# Designing a minibinder against a bacterial GIY-YIG domain protein

The target is a bacterial protein containing a GIY-YIG domain, and the sequence used here may cover only one domain of it.

Target sequence: MDTEFLLHVASLRPKLDALLAMEPVKPSLLPKQMPKAGVYLLSEGNEYLYVGRSNNIRGRIGRHSRPGATHRMAAFAFRIARQVTGRLDASYKTGEGTRDALAREPEFARAFVEAKARVREMDLRYVEEADPVRQALLEVYVALAVKAKHNDFDNH

The starting design is a minibinder of 75 residues: DEIEFSEEEIRALANRFESAFSQTEDPEEKEEVALSFLRIVLDLYLKAPRKNKNSLKYIMAKILEKYEKVEKLLQ

Here is the predicted structure of the unmutated complex.
């Protein structure tokens, strides 16, 4: 077994603990000082909802929640809108053309705007991780550990 | 550059992990199997096109779950 890979795996638990111990912030009011690259977690109350990774966390959070963000940019808000409107059909999940069409439906478009606004007021936690291997592992590890509701690993 | 996978190939990879993991009852051997497959699947994940990434993440999550259970036994 590669010693370096063992160290990558061993680093996951301390990073998870640091992420969960963080005092949450709001996407609408991000602090001036925050890590650039790493893993982030969105939650509401006692529900962990979404885990992601980015080499620009501030920018990525903006893309998730800006009023003008498209469904390609605000994937989490798009999933919320699908859930709220009952549009969980597999065809809406997999087809780019069908997602474009759904985004143009007036009822769905309103739900999507509301979902982006909802994300802006969620609890955000993050932890710095710039190594590409550890970052990918950590994203999966955090999502598994907190059982994030909208990381849809199981919906294939 | 990219390595594409069919759904059948991805399922076969998961089955190979489960088979290898189940062939031994020795916790140290189980741990090595889990780490070996995690490394393999992660390497594939990093090279995979977008359409395959969620399925490969799912396999990584299952491997990590089993790895953690074994690591607790070895403490």
């Amino acid at each position: 077994m590669d010693t370096e890979f063992l160290l990558h795996v061993a680093s996951l638990r301390p990073k998870l603990d640091a992420l969960l111990a963080m005092e949450p912030v709001k996407p609408s009011l991000l602090p001036k000082q925050m890590p650039k690259a790493g893993v982030y977690l969105l939650s509401e109350g006692n529900e962990y909802l979404y885990v992601g990774r980015s080499n620009n966390i501030r920018g990525r959070i903006g893309r998730h929640s800006r009023p003008g963000a498209t469904h390609r940019m605000a994937a989490f808000a798009f999933r919320i809108a699908r859930q709220v409107t009952g549009r969980l059909d597999a065809s809406y999940k997999t087809g780019e053309g069908t997602r474009d069409a759904l985004a143009r439906e007036p009822e769905f478009a309103r739900a999507f705007v509301e979902a982006k606004a909802r994300v802006r007021e969620m609890d955000l936690r993050y932890v710095e991780e710039a190594d590409p291997v550890r970052q990918a592992l950590l994203e999966v590890y955090v999502a598994l550990a907190v059982k994030a509701k909208h990381n849809d690993f199981d919906n294939h | 550059d990219e390595i594409e996978f069919s759904e059948e190939e991805i399922r076969a990879l998961a089955n190979r992990f489960e088979s290898a993991f189940s062939q031994t009852e020795d916790p140290e051997e189980k741990e090595e199997v889990a780490l070996s497959f995690l490394r393999i699947v992660l390497d594939l994940y990093l090279k995979a096109p977008r359409k395959n990434k969620n399925s490969l993440k799912y396999i990584m999550a299952k491997i990590l779950e089993k790895y953690e259970k074994v690591e607790k036994l070895l403490q």

The site on the target combines a largely hydrophobic helical surface (F5, L6, V9, P132, V133, A136, L137, V140, Y141 and L144) with the charged helix residue E139, the strand residue R53, and loops at both ends of the chain (M1, D2 and N151 to H156). The binder meets it with its second and third helices. None of these binders has been made or tested, so every structure and binding effect below is a prediction. Each step alters the best design so far and is compared with it.

1. What does R39I do in the binder's second helix? Predicted affinity decreases sharply. The arginine lies against the target's D2 and F5 and forms a salt bridge with D2, whereas the isoleucine variant cannot be placed on the target with confidence. A short, uncharged side chain cannot make that bridge, which may explain the loss. R39 stays.

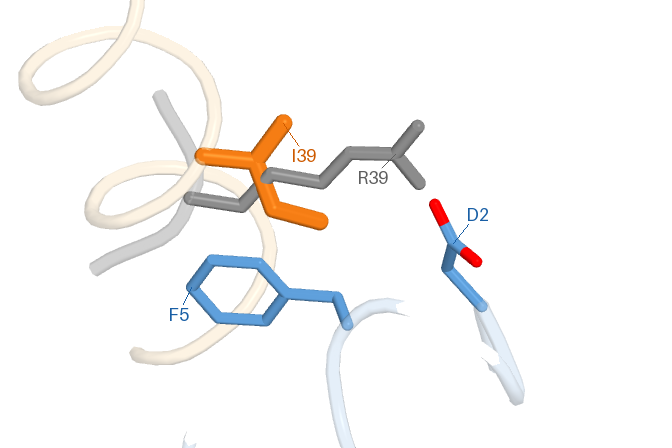
R39I with the target's D2 and F5, showing the old side chain in gray, the new one in orange and target residues in blue. Dashes in these pictures mark polar contacts in a single prediction; some don't hold up in repeat predictions, and the text doesn't count them.

2. How does E65D fare in the third helix? The score is about the same. The glutamate rests on the target's L144, which the shorter aspartate only grazes. Binder L35 also loses contact with target M1, and binder N54 with target H156. These contacts appear to count for little, and the starting design remains in place.

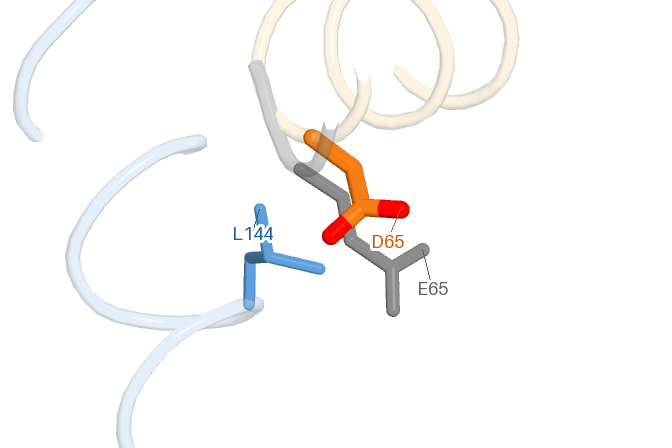
E65D beside the target's L144.

3. What follows from L38I, a swap between isomers in the second helix? The variant is a much poorer predicted binder. Leucine touches both F5 and L137 of the target, while isoleucine keeps only F5, and binder N54 comes away from target H156. Isoleucine branches closer to the backbone, so its shape probably cannot span both hydrophobic partners. Leucine is retained.

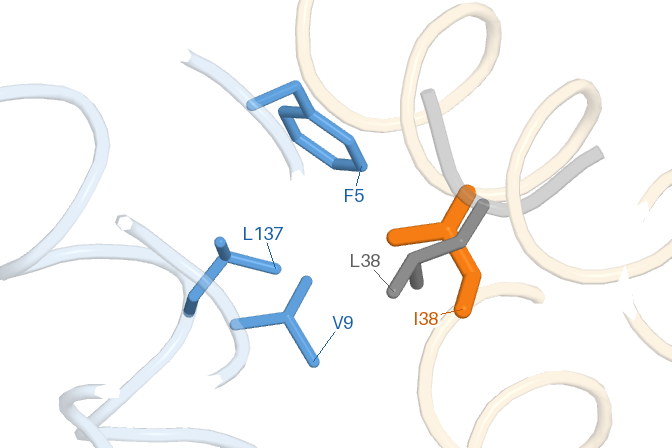
L38I with the target's F5, V9 and L137.

4. What is the effect of L42T, a turn farther along that helix? Predicted affinity increases greatly. Threonine touches the target's L137 just as leucine does, and the contact changes lie elsewhere. Binder Y45 now rests against target R53, and binder L46 meets target P132 and V133. Meanwhile, binder E65 leaves target L144, and binder E68 loses its salt bridge to target R13 and its hydrogen bond to target Y141. The smaller side chain may let this end of the second helix settle closer to the target. L42T is carried forward as the best design so far.

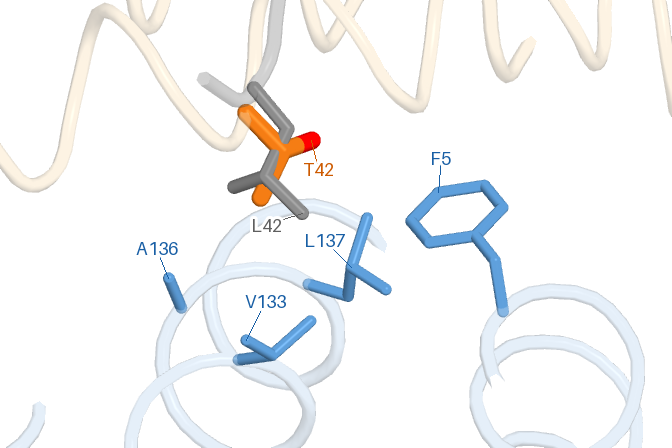
L42T with the target's F5, V133, A136 and L137.

5. How does L46F compare, near the end of the second helix? It is about equal by the score. Phenylalanine keeps leucine's contacts with the target's P132 and V133 and adds A136. Other contacts are traded: binder E65 regains target L144, for example, while binder A61 and L64 lose it. Either hydrophobic side chain seems to suit this patch, and L46 stays.

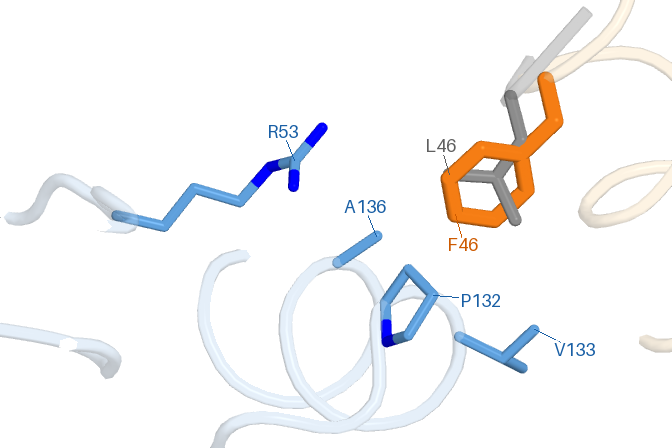
L46F with the target's R53, P132, V133 and A136.

6. What happens when T42F puts an aromatic ring at position 42? The design is far inferior by the score. The ring reaches the target's F5, V133 and A136 as well as L137, and binder E68 recovers its bonds to target R13 and Y141. However, binder L38 loses target L137, and binder Y45 loses both its packing and its hydrogen bond with target R53. Taken with the leucine result, this suggests that bulk here keeps neighboring residues from seating well, however much the side chain itself touches. T42 is kept.

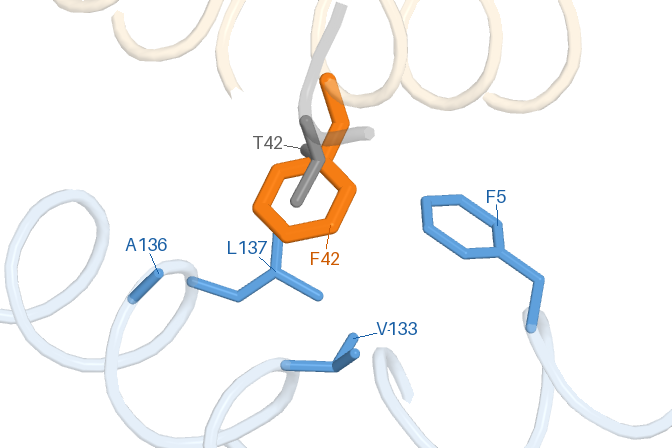
T42F with the target's F5, V133, A136 and L137.

7. And what of L38F, the same ring one turn earlier? Predicted affinity decreases steeply. Leucine fits against the target's F5 and L137, but phenylalanine yields no reliable model of the complex, so its contacts cannot be read. With both an isomer and a larger residue faring badly, position 38 seems to need leucine's particular shape. It remains unchanged.

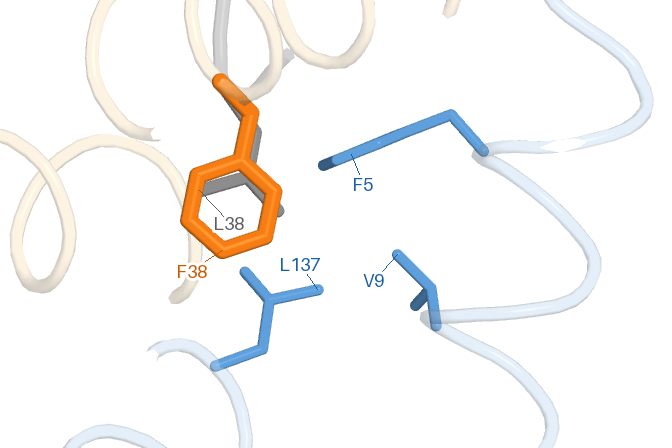
L38F with the target's F5, V9 and L137.

8. Does S55V, early in the third helix, change the result? Predicted affinity is essentially unchanged. Serine only brushes the target's F153, and valine brushes F153 and N155. The position is probably too peripheral for the extra hydrophobic surface to matter, and the substitution is not adopted.

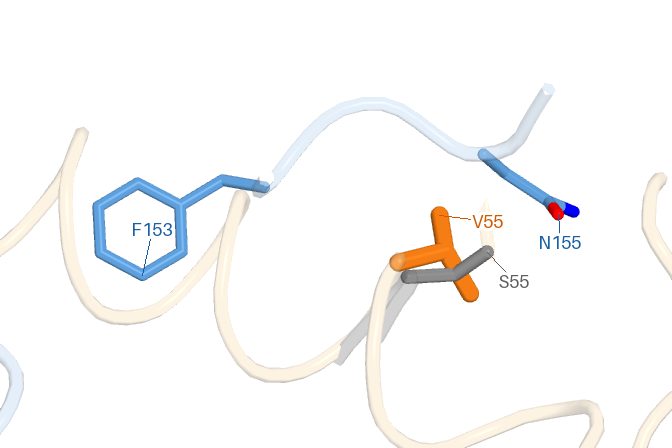
S55V near the target's F153 and N155.

9. What comes of R50T at the start of the third helix? The score hardly moves. Neither arginine nor threonine holds a lasting contact with the target, and the only addition is between binder E32 and target M1. This positive charge appears to contribute little to the interface. The best design so far keeps R50.

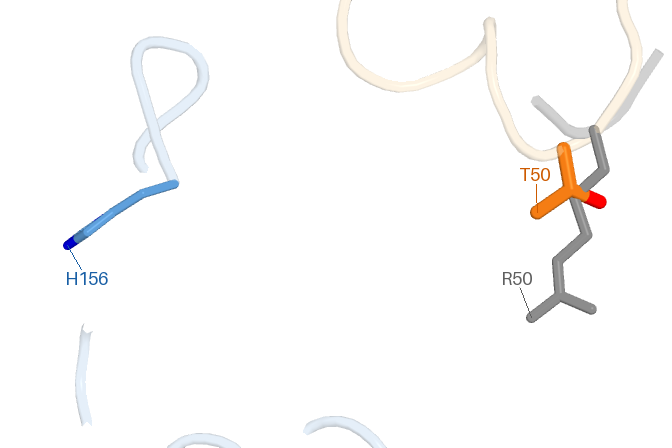
R50T with the target's H156.

10. How does the second helix respond to L35H? The result is a poorer predicted binder. Leucine lies against the target's M1, L6 and V9, while histidine keeps M1 and L6 but exchanges V9 for F5. Binder E68 gains a hydrogen bond to target Y141, and binder L64 loses target L144. A polar ring is probably a worse match than leucine for such nonpolar surroundings, so L35 stays.

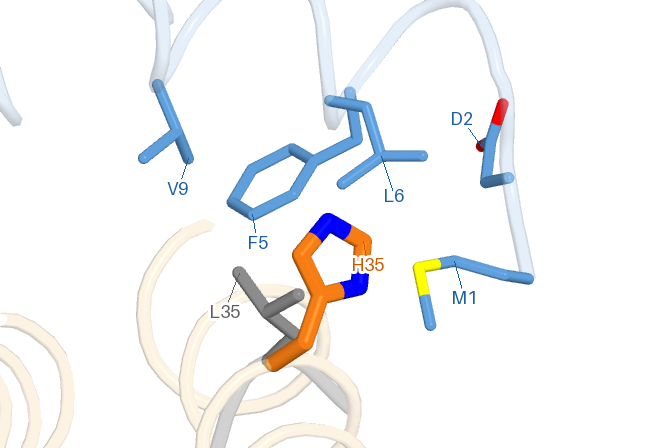
L35H with the target's M1, D2, F5, L6 and V9.

11. What does N54R do in the third helix? Predicted affinity holds about level. In the best design so far, the asparagine touches the target's F153 and hydrogen-bonds to the backbone of N155. Arginine instead forms a salt bridge with target D152, but also sits near the positive charge of target K93. The new attraction may be offset by that repulsion and the lost contacts. N54 is retained.

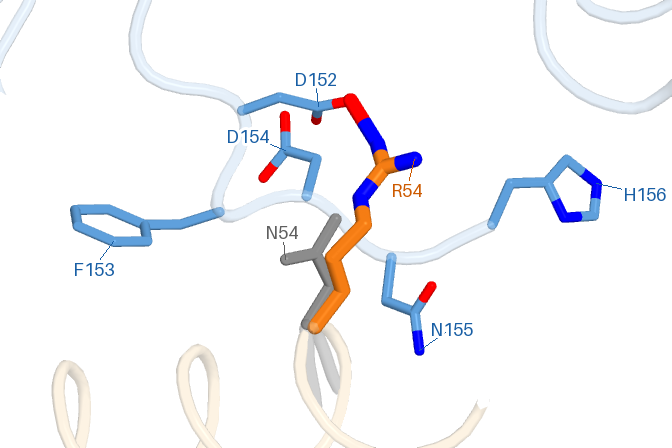
N54R beside the target's loop from D152 to H156.

12. Where does Y67N, late in the third helix, leave the design? It is inferior by the score. Tyrosine leans on the target's V9, whereas asparagine makes no persistent contact. Binder L64 also loses target Y141, although binder E32 picks up target M1 and binder E65 picks up target L144. A small polar side chain probably leaves V9 less well covered, and the tyrosine is kept.

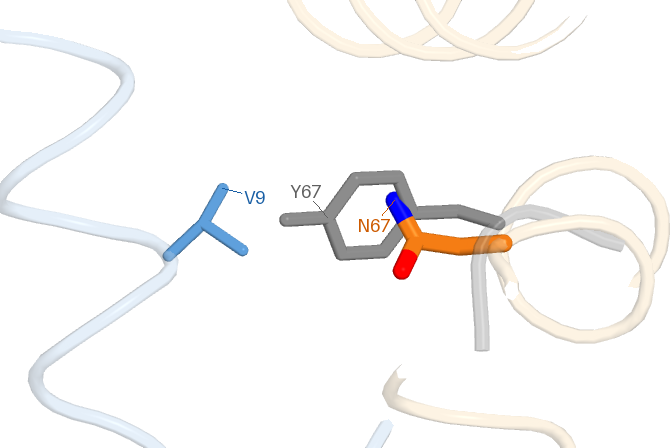
Y67N with the target's V9.

13. How does K57F, which replaces a charge with a ring in the third helix, turn out? It is a comparable predicted binder. Lysine forms a salt bridge with the target's E139 and touches V140 and F153. Phenylalanine gives up the bridge but lies against E139, V140, A143 and F153. Among other shifts, binder Y45 loses target R53 and binder E68 gains a hydrogen bond to target Y141. Broader packing may make up for the missing charge pair. K57 stays.

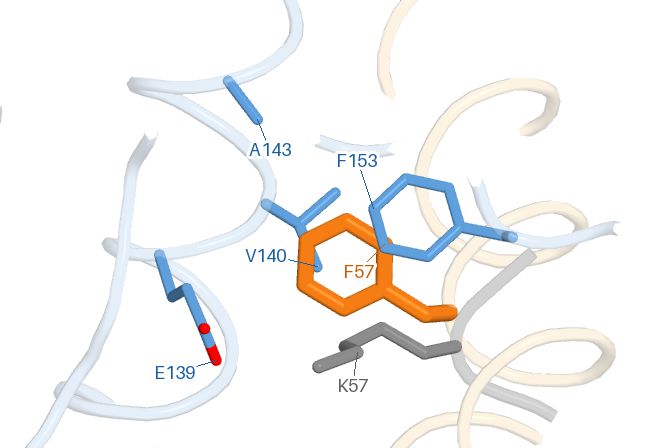
K57F with the target's E139, V140, A143 and F153.

14. What is the result of Y45F, which removes a hydroxyl from the second helix? The score is much the same. The hydrogen bond to the target's R53 disappears, but the ring still rests on R53 and A136. That bond therefore seems to add little, perhaps because water can satisfy the same groups. Y45 remains.

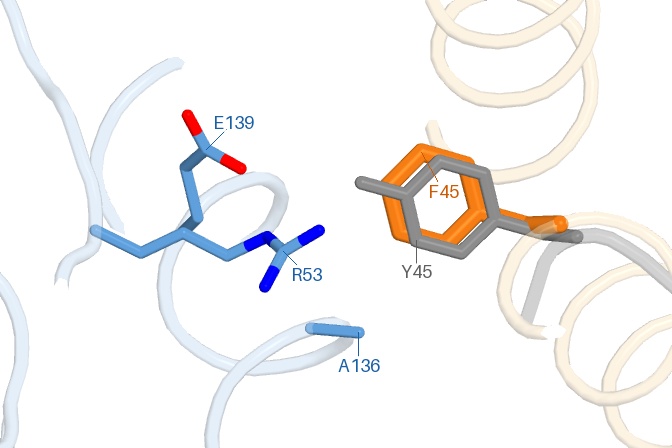
Y45F with the target's R53, A136 and E139.

15. What does A61K do in the middle of the third helix? The design is superior by the score. Alanine touches the target's L144 and F153. Lysine keeps both, adds V140 and hydrogen-bonds to the backbone of N151, while target L144 passes from binder L64 to binder E65. The likely benefit is that lysine's hydrocarbon stem covers nonpolar surface as its amino tip reaches a polar partner. A61K joins L42T in the best design so far.

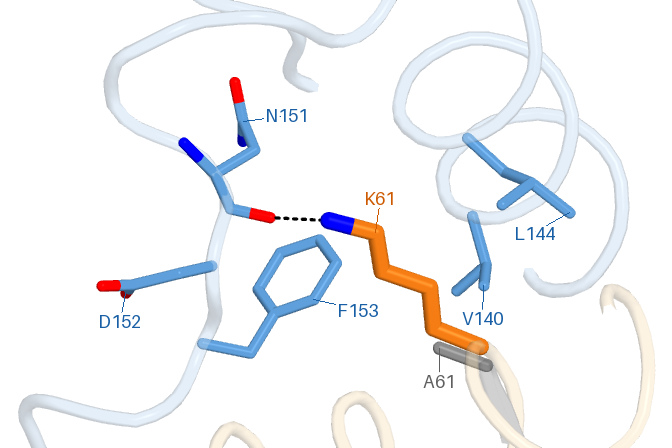
A61K with the target's V140, L144, N151, D152 and F153.

16. How does E65F fare, a turn along the same helix? Predicted affinity shows no clear change. Phenylalanine rests on the target's L144 just as glutamate does, with no new partner. Since aspartate also makes little difference, this position appears tolerant of both size and charge. E65 is kept.

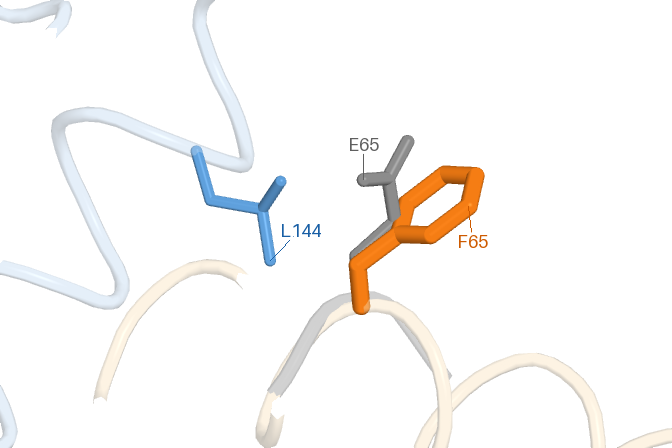
E65F beside the target's L144.

The best design overall is L42T/A61K. It is a far better predicted binder than the starting design, and its interface is modelled with confidence.

Final sequence: DEIEFSEEEIRALANRFESAFSQTEDPEEKEEVALSFLRIVTDLYLKAPRKNKNSLKYIMKKILEKYEKVEKLLQ

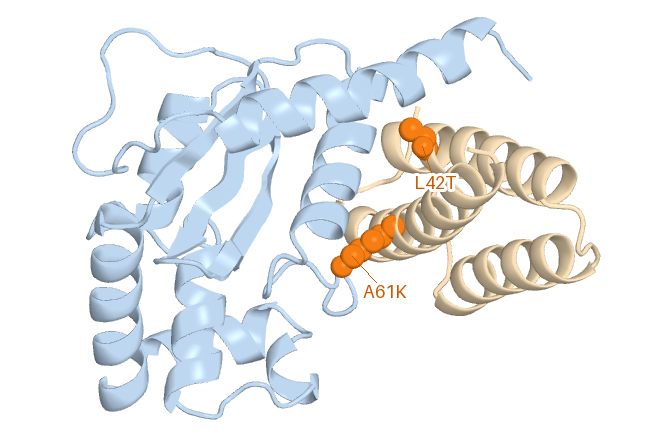
The whole final complex, with the target in pale blue, the binder in pale orange and the side chains that differ from the start as orange spheres.

So what does this target want from a binder? On the second helix, the predictions favor leucine at 35 against the target's M1, L6 and V9, leucine at 38 spanning its F5 and L137, and arginine at 39 paired with its D2. They favor a small residue, threonine among those tried, at 42 over target L137. On the third helix, they favor lysine at 61, long enough to cross the target's V140, L144 and F153 and reach the N151 backbone, and a large aromatic residue such as tyrosine at 67 against target V9.

Binder positions 45, 46, 54, 57 and 65 touch the target but accept the alternatives tried, as do the peripheral positions 50 and 55. The predictions argue against bulk at 42, isoleucine or phenylalanine at 38, trading the arginine at 39 for a short hydrophobic residue, and polar replacements at 35 and 67.